The site on this DUF2383 domain-containing protein from Lachnospiraceae poses a mixed chemical problem. Its mostly helical surface places methionines, leucines and alanines alongside a glutamate and several arginines, so a binder has to cover greasy patches while accommodating charged neighbors. The binding effects described here, like the structures, are all computed rather than measured.

The target sequence: MLNDYELLNRIHKNTQMGLETLPLLSMRAEDTTFRDTIRKQITEYRDLNRKAERLMRDSGFEVQSVSPMAKMSATVMTNVKTLMDTSTSHLAEIVIQGSNMGVTQITRAMHRSRPGDASVRALADQLLRAEEKNIKALREFL

The starting binder, a nanobody: EVQLVESGGGVVQPGGSLRLSCVASRIDVSDRVMAWYRQTPGNQRDWLATIFVSGGTHYADSVKGRFTVSRDNAKNTVYLQMNSLRPEDTALYYCRDLGFDYWGQGTLVTVSS

Folding the sequences together gives this model.
């Protein structure tokens, strides 16, 4: 139970960070194919985020405030607005780095939640597969 | 078709206040990063404020402390509360969905004696 909350909360936080920050990178991108790739990723994160929130509510867990994430998002926005190198390759690298960090965080949380709720673990697996697919797609822009 | 419709612009004296509204259709503002921009003739659109999905906010230095961005998810509306208005705030004000690059038509704010 507590381990399921930790994993579910990690899924929610990671997808929320994507929803907060990917639009910021997209606004600096000129390549339309790259932008379309990022928008598909945003849509995937939105679906996963909503599923995580639904599971939290169904389990009686509180959907936590992301106030520290809001400060992080503002910092990211400032950094993105002042980027000197906005090449598609560099923007793709930034997104790949974020996705790899997410894979690490989710994987660690899954190990700590063994054995966990099947629905929560299925959602975590879905997020991991999405992150790995998105990293592969973004390599085409490096 | 996604539409963003700004309203609430008008003529106001220096020191006055206005609240701008941006009503969205075909998207939910609750899961979008939304922003306000303004434009004076002959210039690029300037970013003013952003409201994140979390509800966190970020402001340009020129408006920090005077402007507040907020949203009402039930009305699918984003607001810009503008206080202590100055003549240099005179501009056409736009709402934007940052990630998908949807823009409204703008609403005019004029600050003059």
């Amino acid at each position: 139970m507590l381990n399921d909350y930790e994993l579910l909360n990690r899924i929610h936080k990671n997808t929320q960070m994507g929803l907060e920050t990917l639009p910021l990178l997209s606004m600096r991108a000129e390549d339309t194919t790259f932008r379309d790739t990022i928008r598909k990723q945003i849509t995937e994160y939105r679906d996963l985020n909503r599923k995580a929130e639904r599971l939290m509510r169904d389990s009686g867990f509180e959907v936590q405030s992301v106030s520290p994430m809001a400060k992080m998002s503002a910092t990211v926005m400032t950094n993105v607005k002042t980027l000197m190198d906005t090449s598609t390759s560099h923007l793709a690298e930034i997104v790949i780095q974020g996705s790899n960090m997410g894979v690490t965080q989710i994987t660690r949380a899954m190990h700590r939640s063994r054995p966990g709720d099947a629905s929560v673990r299925a959602l975590a697996d879905q997020l991991l597969r999405a992150e790995e697919k998105n990293i592969k797609a973004l390599r085409e822009f490096l | 078709e996604v539409q963003l419709v700004e309203s609430g612009g008008g003529v106001v004296q220096p020191g006055g206040s206005l609240r701008l509204s941006c009503v969205a259709s075909r998207i939910d503002v609750s899961d979008r990063v939304m922003a306000w921009y303004r434009q004076t003739p002959g210039n690029q659109r300037d970013w003013l404020a952003t409201i994140f999905v979390s509800g966190g906010t970020h402001y340009a230095d020129s408006v920090k402390g005077r402007f507040t961005v907020s949203r009402d998810n039930a009305k699918n509306t984003v607001y810009l509360q503008m206080n202590s208005l100055r003549p240099e705030d005179t501009a056409l004000y736009y709402c934007r969905d940052l990630g998908f690059d949807y823009w409204g038509q703008g609403t005019l704010v004029t600050v003059s004696s």

Residues are numbered sequentially along each chain, not by an antibody scheme. At the start, the binder's CDR1 loop faces target R46 and R50, CDR2 spans target E20 and M77, and CDR3 meets target M27 and R39. Each mutant is compared with its parent, the best design so far, and substitutions are carried forward only when a mutant replaces that parent.

## Phenylalanine at 58

What does H58F do in CDR2? It is predicted to be neutral, and the parent stays. Histidine packs against target A74 and M77 and hydrogen-bonds to target T78. Phenylalanine keeps the packing without the bond, suggesting that the bond contributes little.

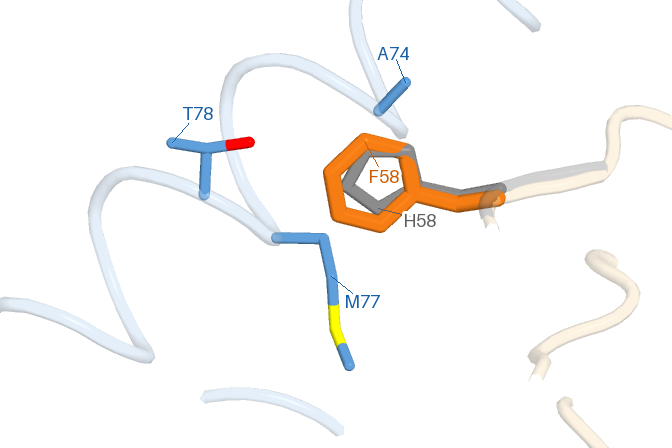
H58F beside target A74, M77 and T78, with the old side chain gray, the new one orange and target residues blue. The close-ups each come from a single predicted structure, whose polar contacts are dashed; only those that persist from model to model count as bonds in the text.

## Asparagine at 28, lysine at 99

How does D28N+G99K, spanning CDR1 and CDR3, fare? It ranks far lower, and the model cannot place it reliably. In the parent, D28 forms a salt bridge with target R50, while the G99 backbone hydrogen-bonds to target S26 and R39. Removing an acid and adding a bulky cation near arginines could each hurt.

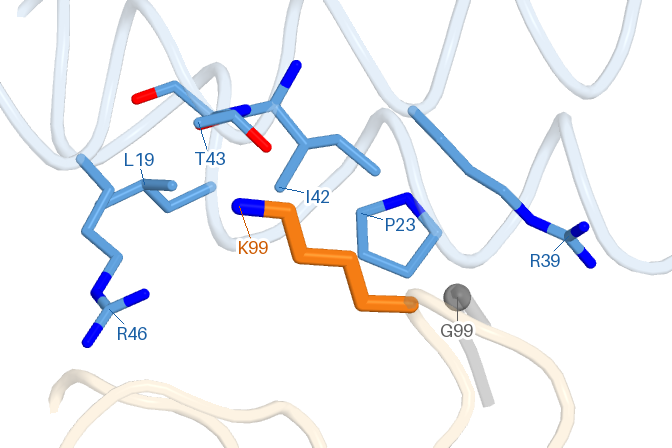
G99K laid onto the parent's pose, near target P23, R39 and I42.

## Proline at 98, asparagine at 101

What about L98P+D101N in CDR3? The pair is computed to be unfavorable. Leucine rests against target M27, whereas proline only grazes that area. Position 101 trades a glancing contact with target R39 for one with R35. Lost hydrophobic packing is a plausible cause, though the substitutions cannot be separated.

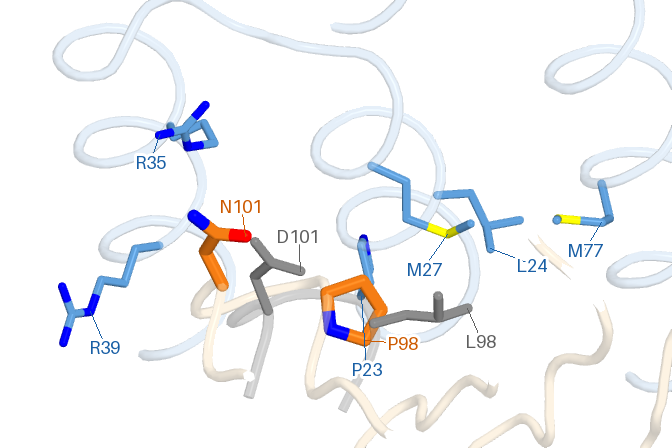
L98P+D101N with target P23, M27, R35 and R39.

## Phenylalanine at 96, serine at 99

Where does R96F+G99S, also in CDR3, land? It ranks lower than the parent. R96 brushes target M27, but phenylalanine finds no lasting contact. Serine loses glycine's backbone hydrogen bonds, and neighboring F100 loses its own to target R39. New salt bridges from binder D101 to target R35 and R39 apparently do not compensate.

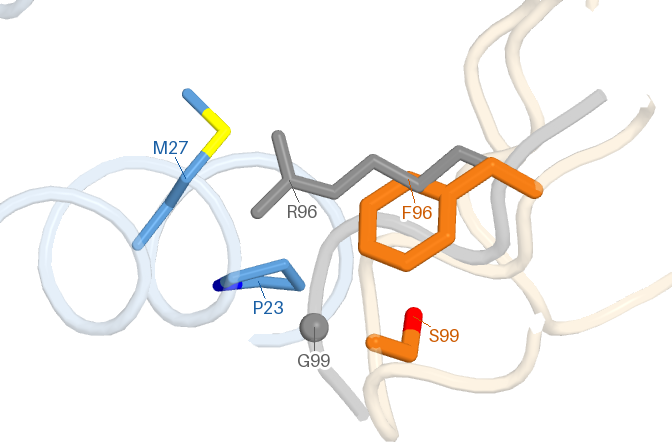
R96F+G99S with target P23 and M27.

## Glutamate at 101

Does D101E change this CDR3 position's prospects? The mutant is less likely to bind, by the model. The longer acid turns a marginal contact with target R39 into a salt bridge. However, binder S54 loses a hydrogen bond to target E20, T50 and F52 lose some packing, and binder R32 approaches the like-charged target R50. Those shifts may outweigh the new ion pair.

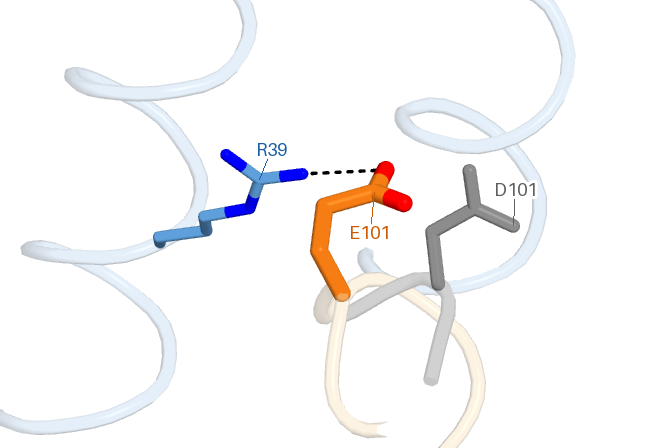
D101E beside target R39.

## Tryptophan at 96

What follows from R96W in CDR3? The ranking is essentially unchanged, so arginine stays. Tryptophan packs against target M27, which arginine hardly reaches. Meanwhile, binder F52 and H58 lose their packing with target A74, and S54 loses a hydrogen bond to target E20. Gains and losses appear to cancel.

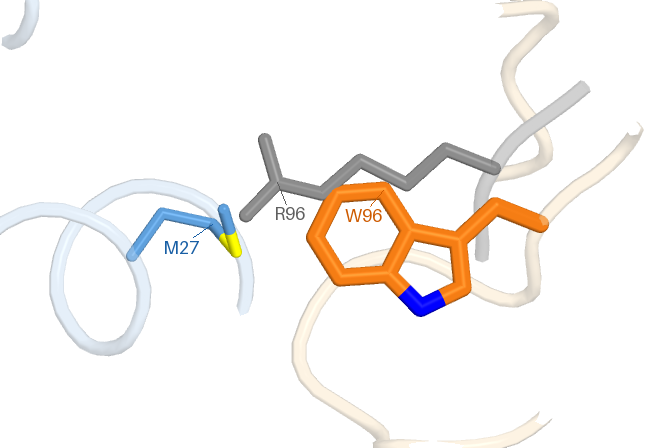
R96W beside target M27.

## Asparagine at 28, tyrosine at 99

How does D28N+G99Y compare? It is predicted to be strongly deleterious, with no dependable binding arrangement. D28 gives up the charge that pairs with target R50, and a large ring replaces a glycine whose backbone lies against the target. Crowding is plausible, but D28N also appears in the lysine mutant and could account for both results.

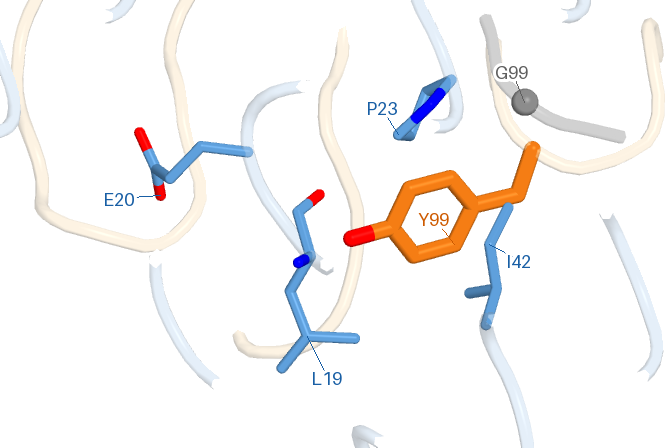
G99Y laid onto the parent's pose, near target L19, E20, P23 and I42.

## Isoleucine at 58

What does H58I bring to CDR2? It is computed to be favorable and becomes the parent. Isoleucine retains the packing against target A74 and M77 while dropping the hydrogen bond to T78. Phenylalanine makes the same contacts without a gain, so contacts alone do not explain this. A smaller, branched side chain may simply fit better.

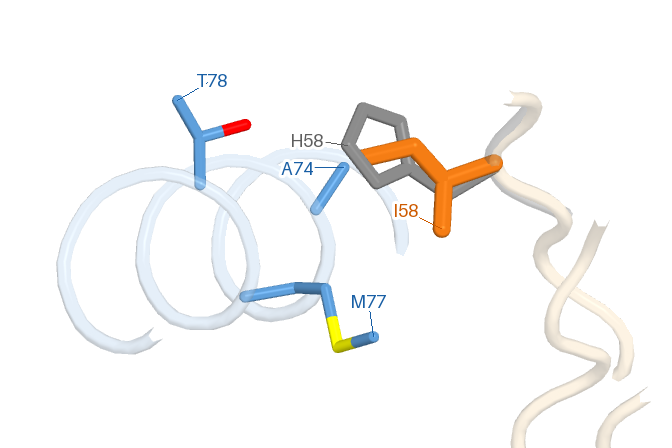
H58I with target A74, M77 and T78.

## Proline at 53, asparagine at 58

What happens with V53P+I58N in CDR2? This mutant ranks higher, and both substitutions are carried forward. Proline, which lacks a backbone NH, packs against target E20 in place of valine's backbone hydrogen bond, while binder V33 and F52 stop packing there. Asparagine keeps the contacts with target A74 and M77 and adds a hydrogen bond to the A74 backbone. A stiffer loop, the new bond or both could be responsible.

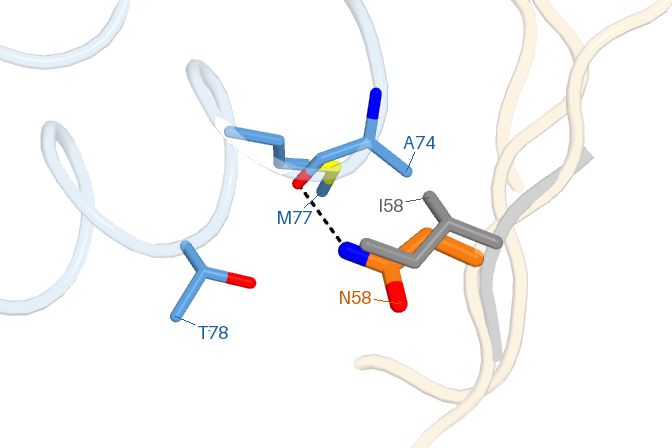
I58N with target A74, M77 and T78.

## Tyrosine at 53

How does CDR2 respond to P53Y? The mutant is far less likely to bind, by the model, which finds no convincing placement for it. The parent's compact proline sits against target E20. Tyrosine may be too large for that spot, and it also frees the backbone that proline constrains.

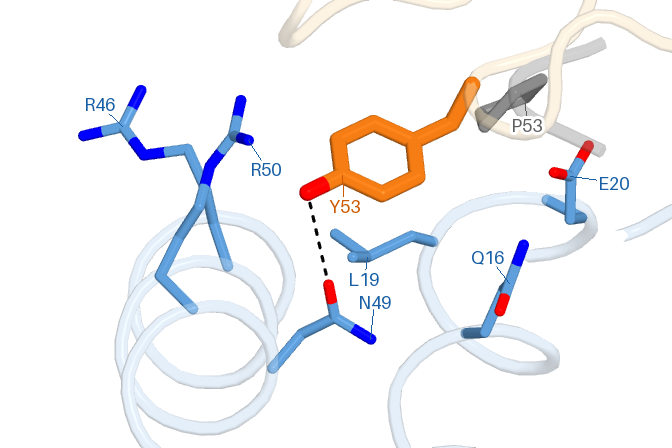
P53Y with target Q16, L19, E20 and R46.

## Phenylalanine at 54

What is the effect of S54F, next door? It is computed to be strongly unfavorable. Serine hydrogen-bonds to target E20 through both backbone and hydroxyl, and packs against target V66 and M69. Phenylalanine keeps the backbone bond but packs against target Q16, L19 and E20 instead. A greasy ring is probably a poor replacement for a hydroxyl beside a carboxylate.

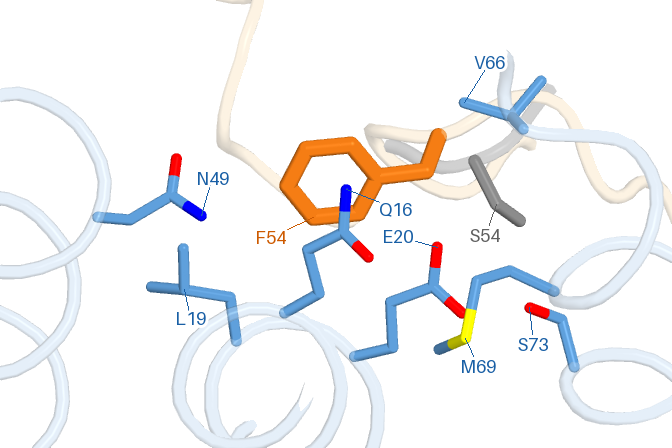
S54F with target Q16, L19, E20, V66 and M69.

## Tyrosine at 100

What difference does F100Y make in CDR3? It ranks far lower, and its position on the target becomes uncertain. Phenylalanine lies against target R39 and I42. Tyrosine adds only a hydroxyl, which may lack room or a hydrogen-bonding partner, although no reliable structure confirms either explanation.

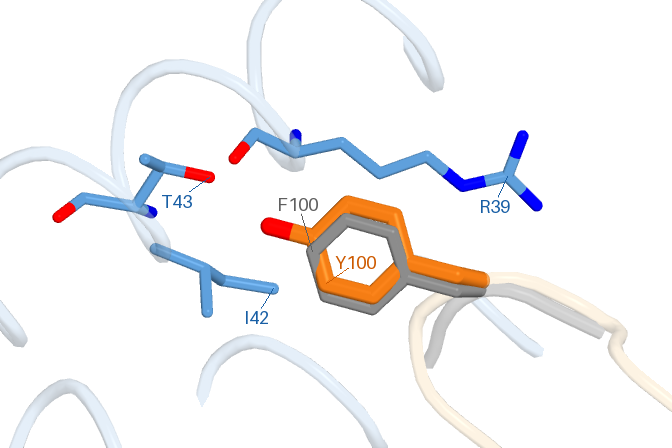
F100Y laid onto the parent's pose, near target R39, I42 and T43.

## Isoleucine at 53, glutamate at 58

How does P53I+N58E play out in CDR2? It is predicted to be deleterious. Isoleucine packs against target L19 and restores a backbone hydrogen bond to E20. Glutamate still touches target A74 and M77 but loses asparagine's bond to the A74 backbone. A charge on this nonpolar patch could be costly, as could losing proline's rigidity.

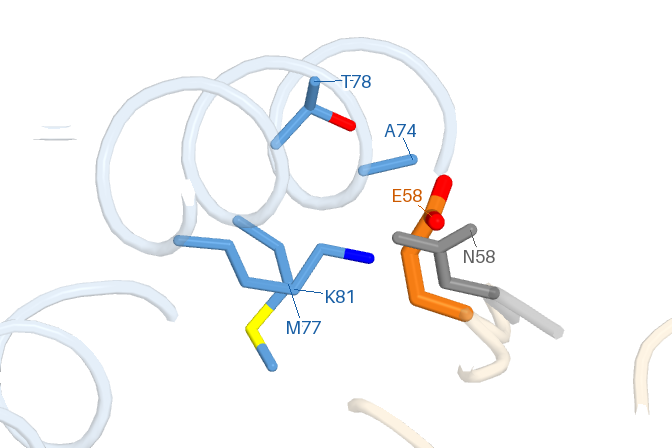
N58E with target A74, M77, T78 and K81.

## Aspartate at 52, glutamine at 101

What comes of F52D+D101Q, spanning CDR2 and CDR3? The model rates it much less likely to bind and settles on no trustworthy complex. The parent's F52 covers target L24, S73 and M77, whereas D101 only skims target R39. Putting an acid on that largely hydrophobic patch seems the likelier cause, though neither substitution is tested alone.

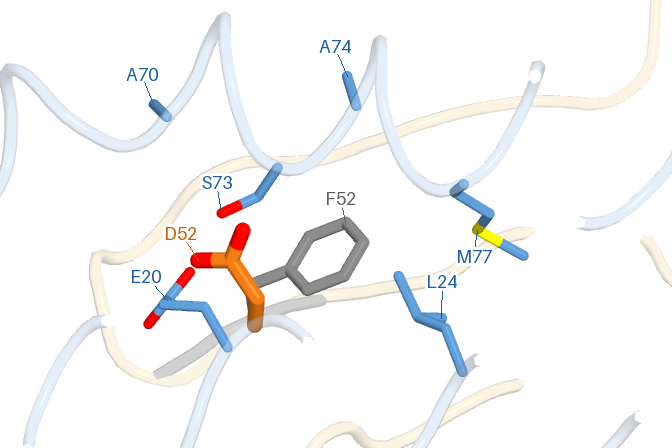
F52D laid onto the parent's pose, near target E20, L24, S73 and M77.

## Tyrosines at 30 and 56

What does S30Y+G56Y do across CDR1 and CDR2? It ranks far below the parent. Position 30 stays peripheral, brushing target E53 instead of R50. Tyrosine 56 packs against target A70, S73 and A74, where glycine scarcely touches A70. However, binder W47, T50 and F52 lose packing with target K81, M77 and S73, respectively, so the added bulk may displace existing contacts.

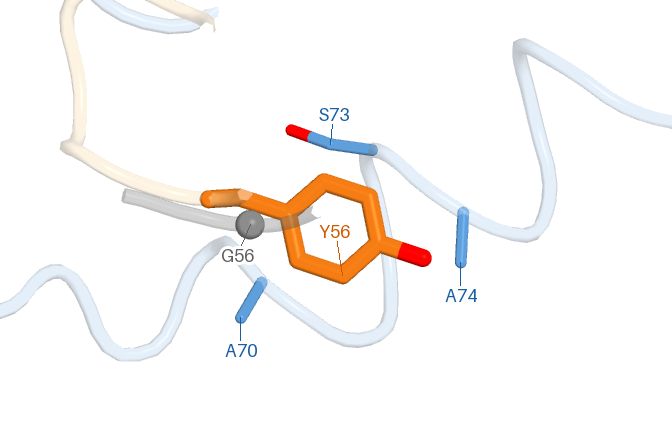
G56Y with target A70, S73 and A74.

## The overall picture

The best design carries V53P+H58N relative to the start. It ranks far higher than the starting nanobody, and its predicted interface is confident.

Its sequence: EVQLVESGGGVVQPGGSLRLSCVASRIDVSDRVMAWYRQTPGNQRDWLATIFPSGGTNYADSVKGRFTVSRDNAKNTVYLQMNSLRPEDTALYYCRDLGFDYWGQGTLVTVSS

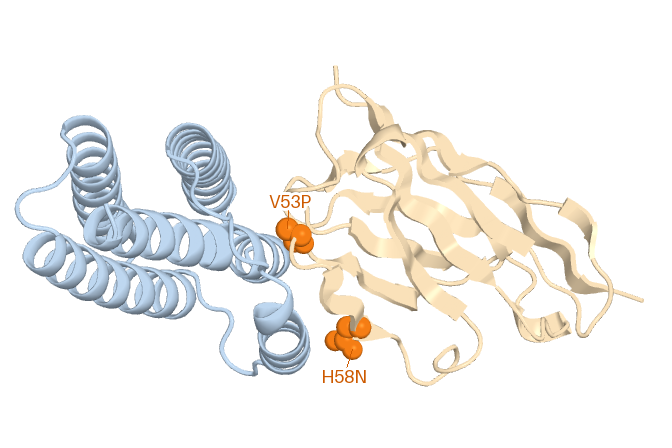
The final complex, with the target pale blue, the binder pale orange and side chains that differ from the start as orange spheres.

The predictions favor hydrophobic cover for the target's nonpolar patches: binder F52 on L24 and M77, L98 on M27, and F100 on I42 and the R39 side chain. Binder V33 covers target P23, and framework residues W47 and T50 help enclose target M77.

The favored polar contacts are compact. Binder S54 offers a hydroxyl to target E20, with proline beside it at 53, and N58 bonds to the target's A74 backbone. The binder's acidic D28 and D31 meet target R46, with D31 also reaching R50. G99 brings its backbone to target S26 and R39, and every mutant replacing it ranks lower, although each carries a second substitution.

The clearest things to avoid, by these predictions, are tyrosine at binder positions 53 and 100, phenylalanine at 54 and glutamate at 101. Paired substitutions also caution against acids at 52 or 58 and bulk at 56 or 99. An extra salt bridge or ring is not expected to help when it unsettles the contacts already in place.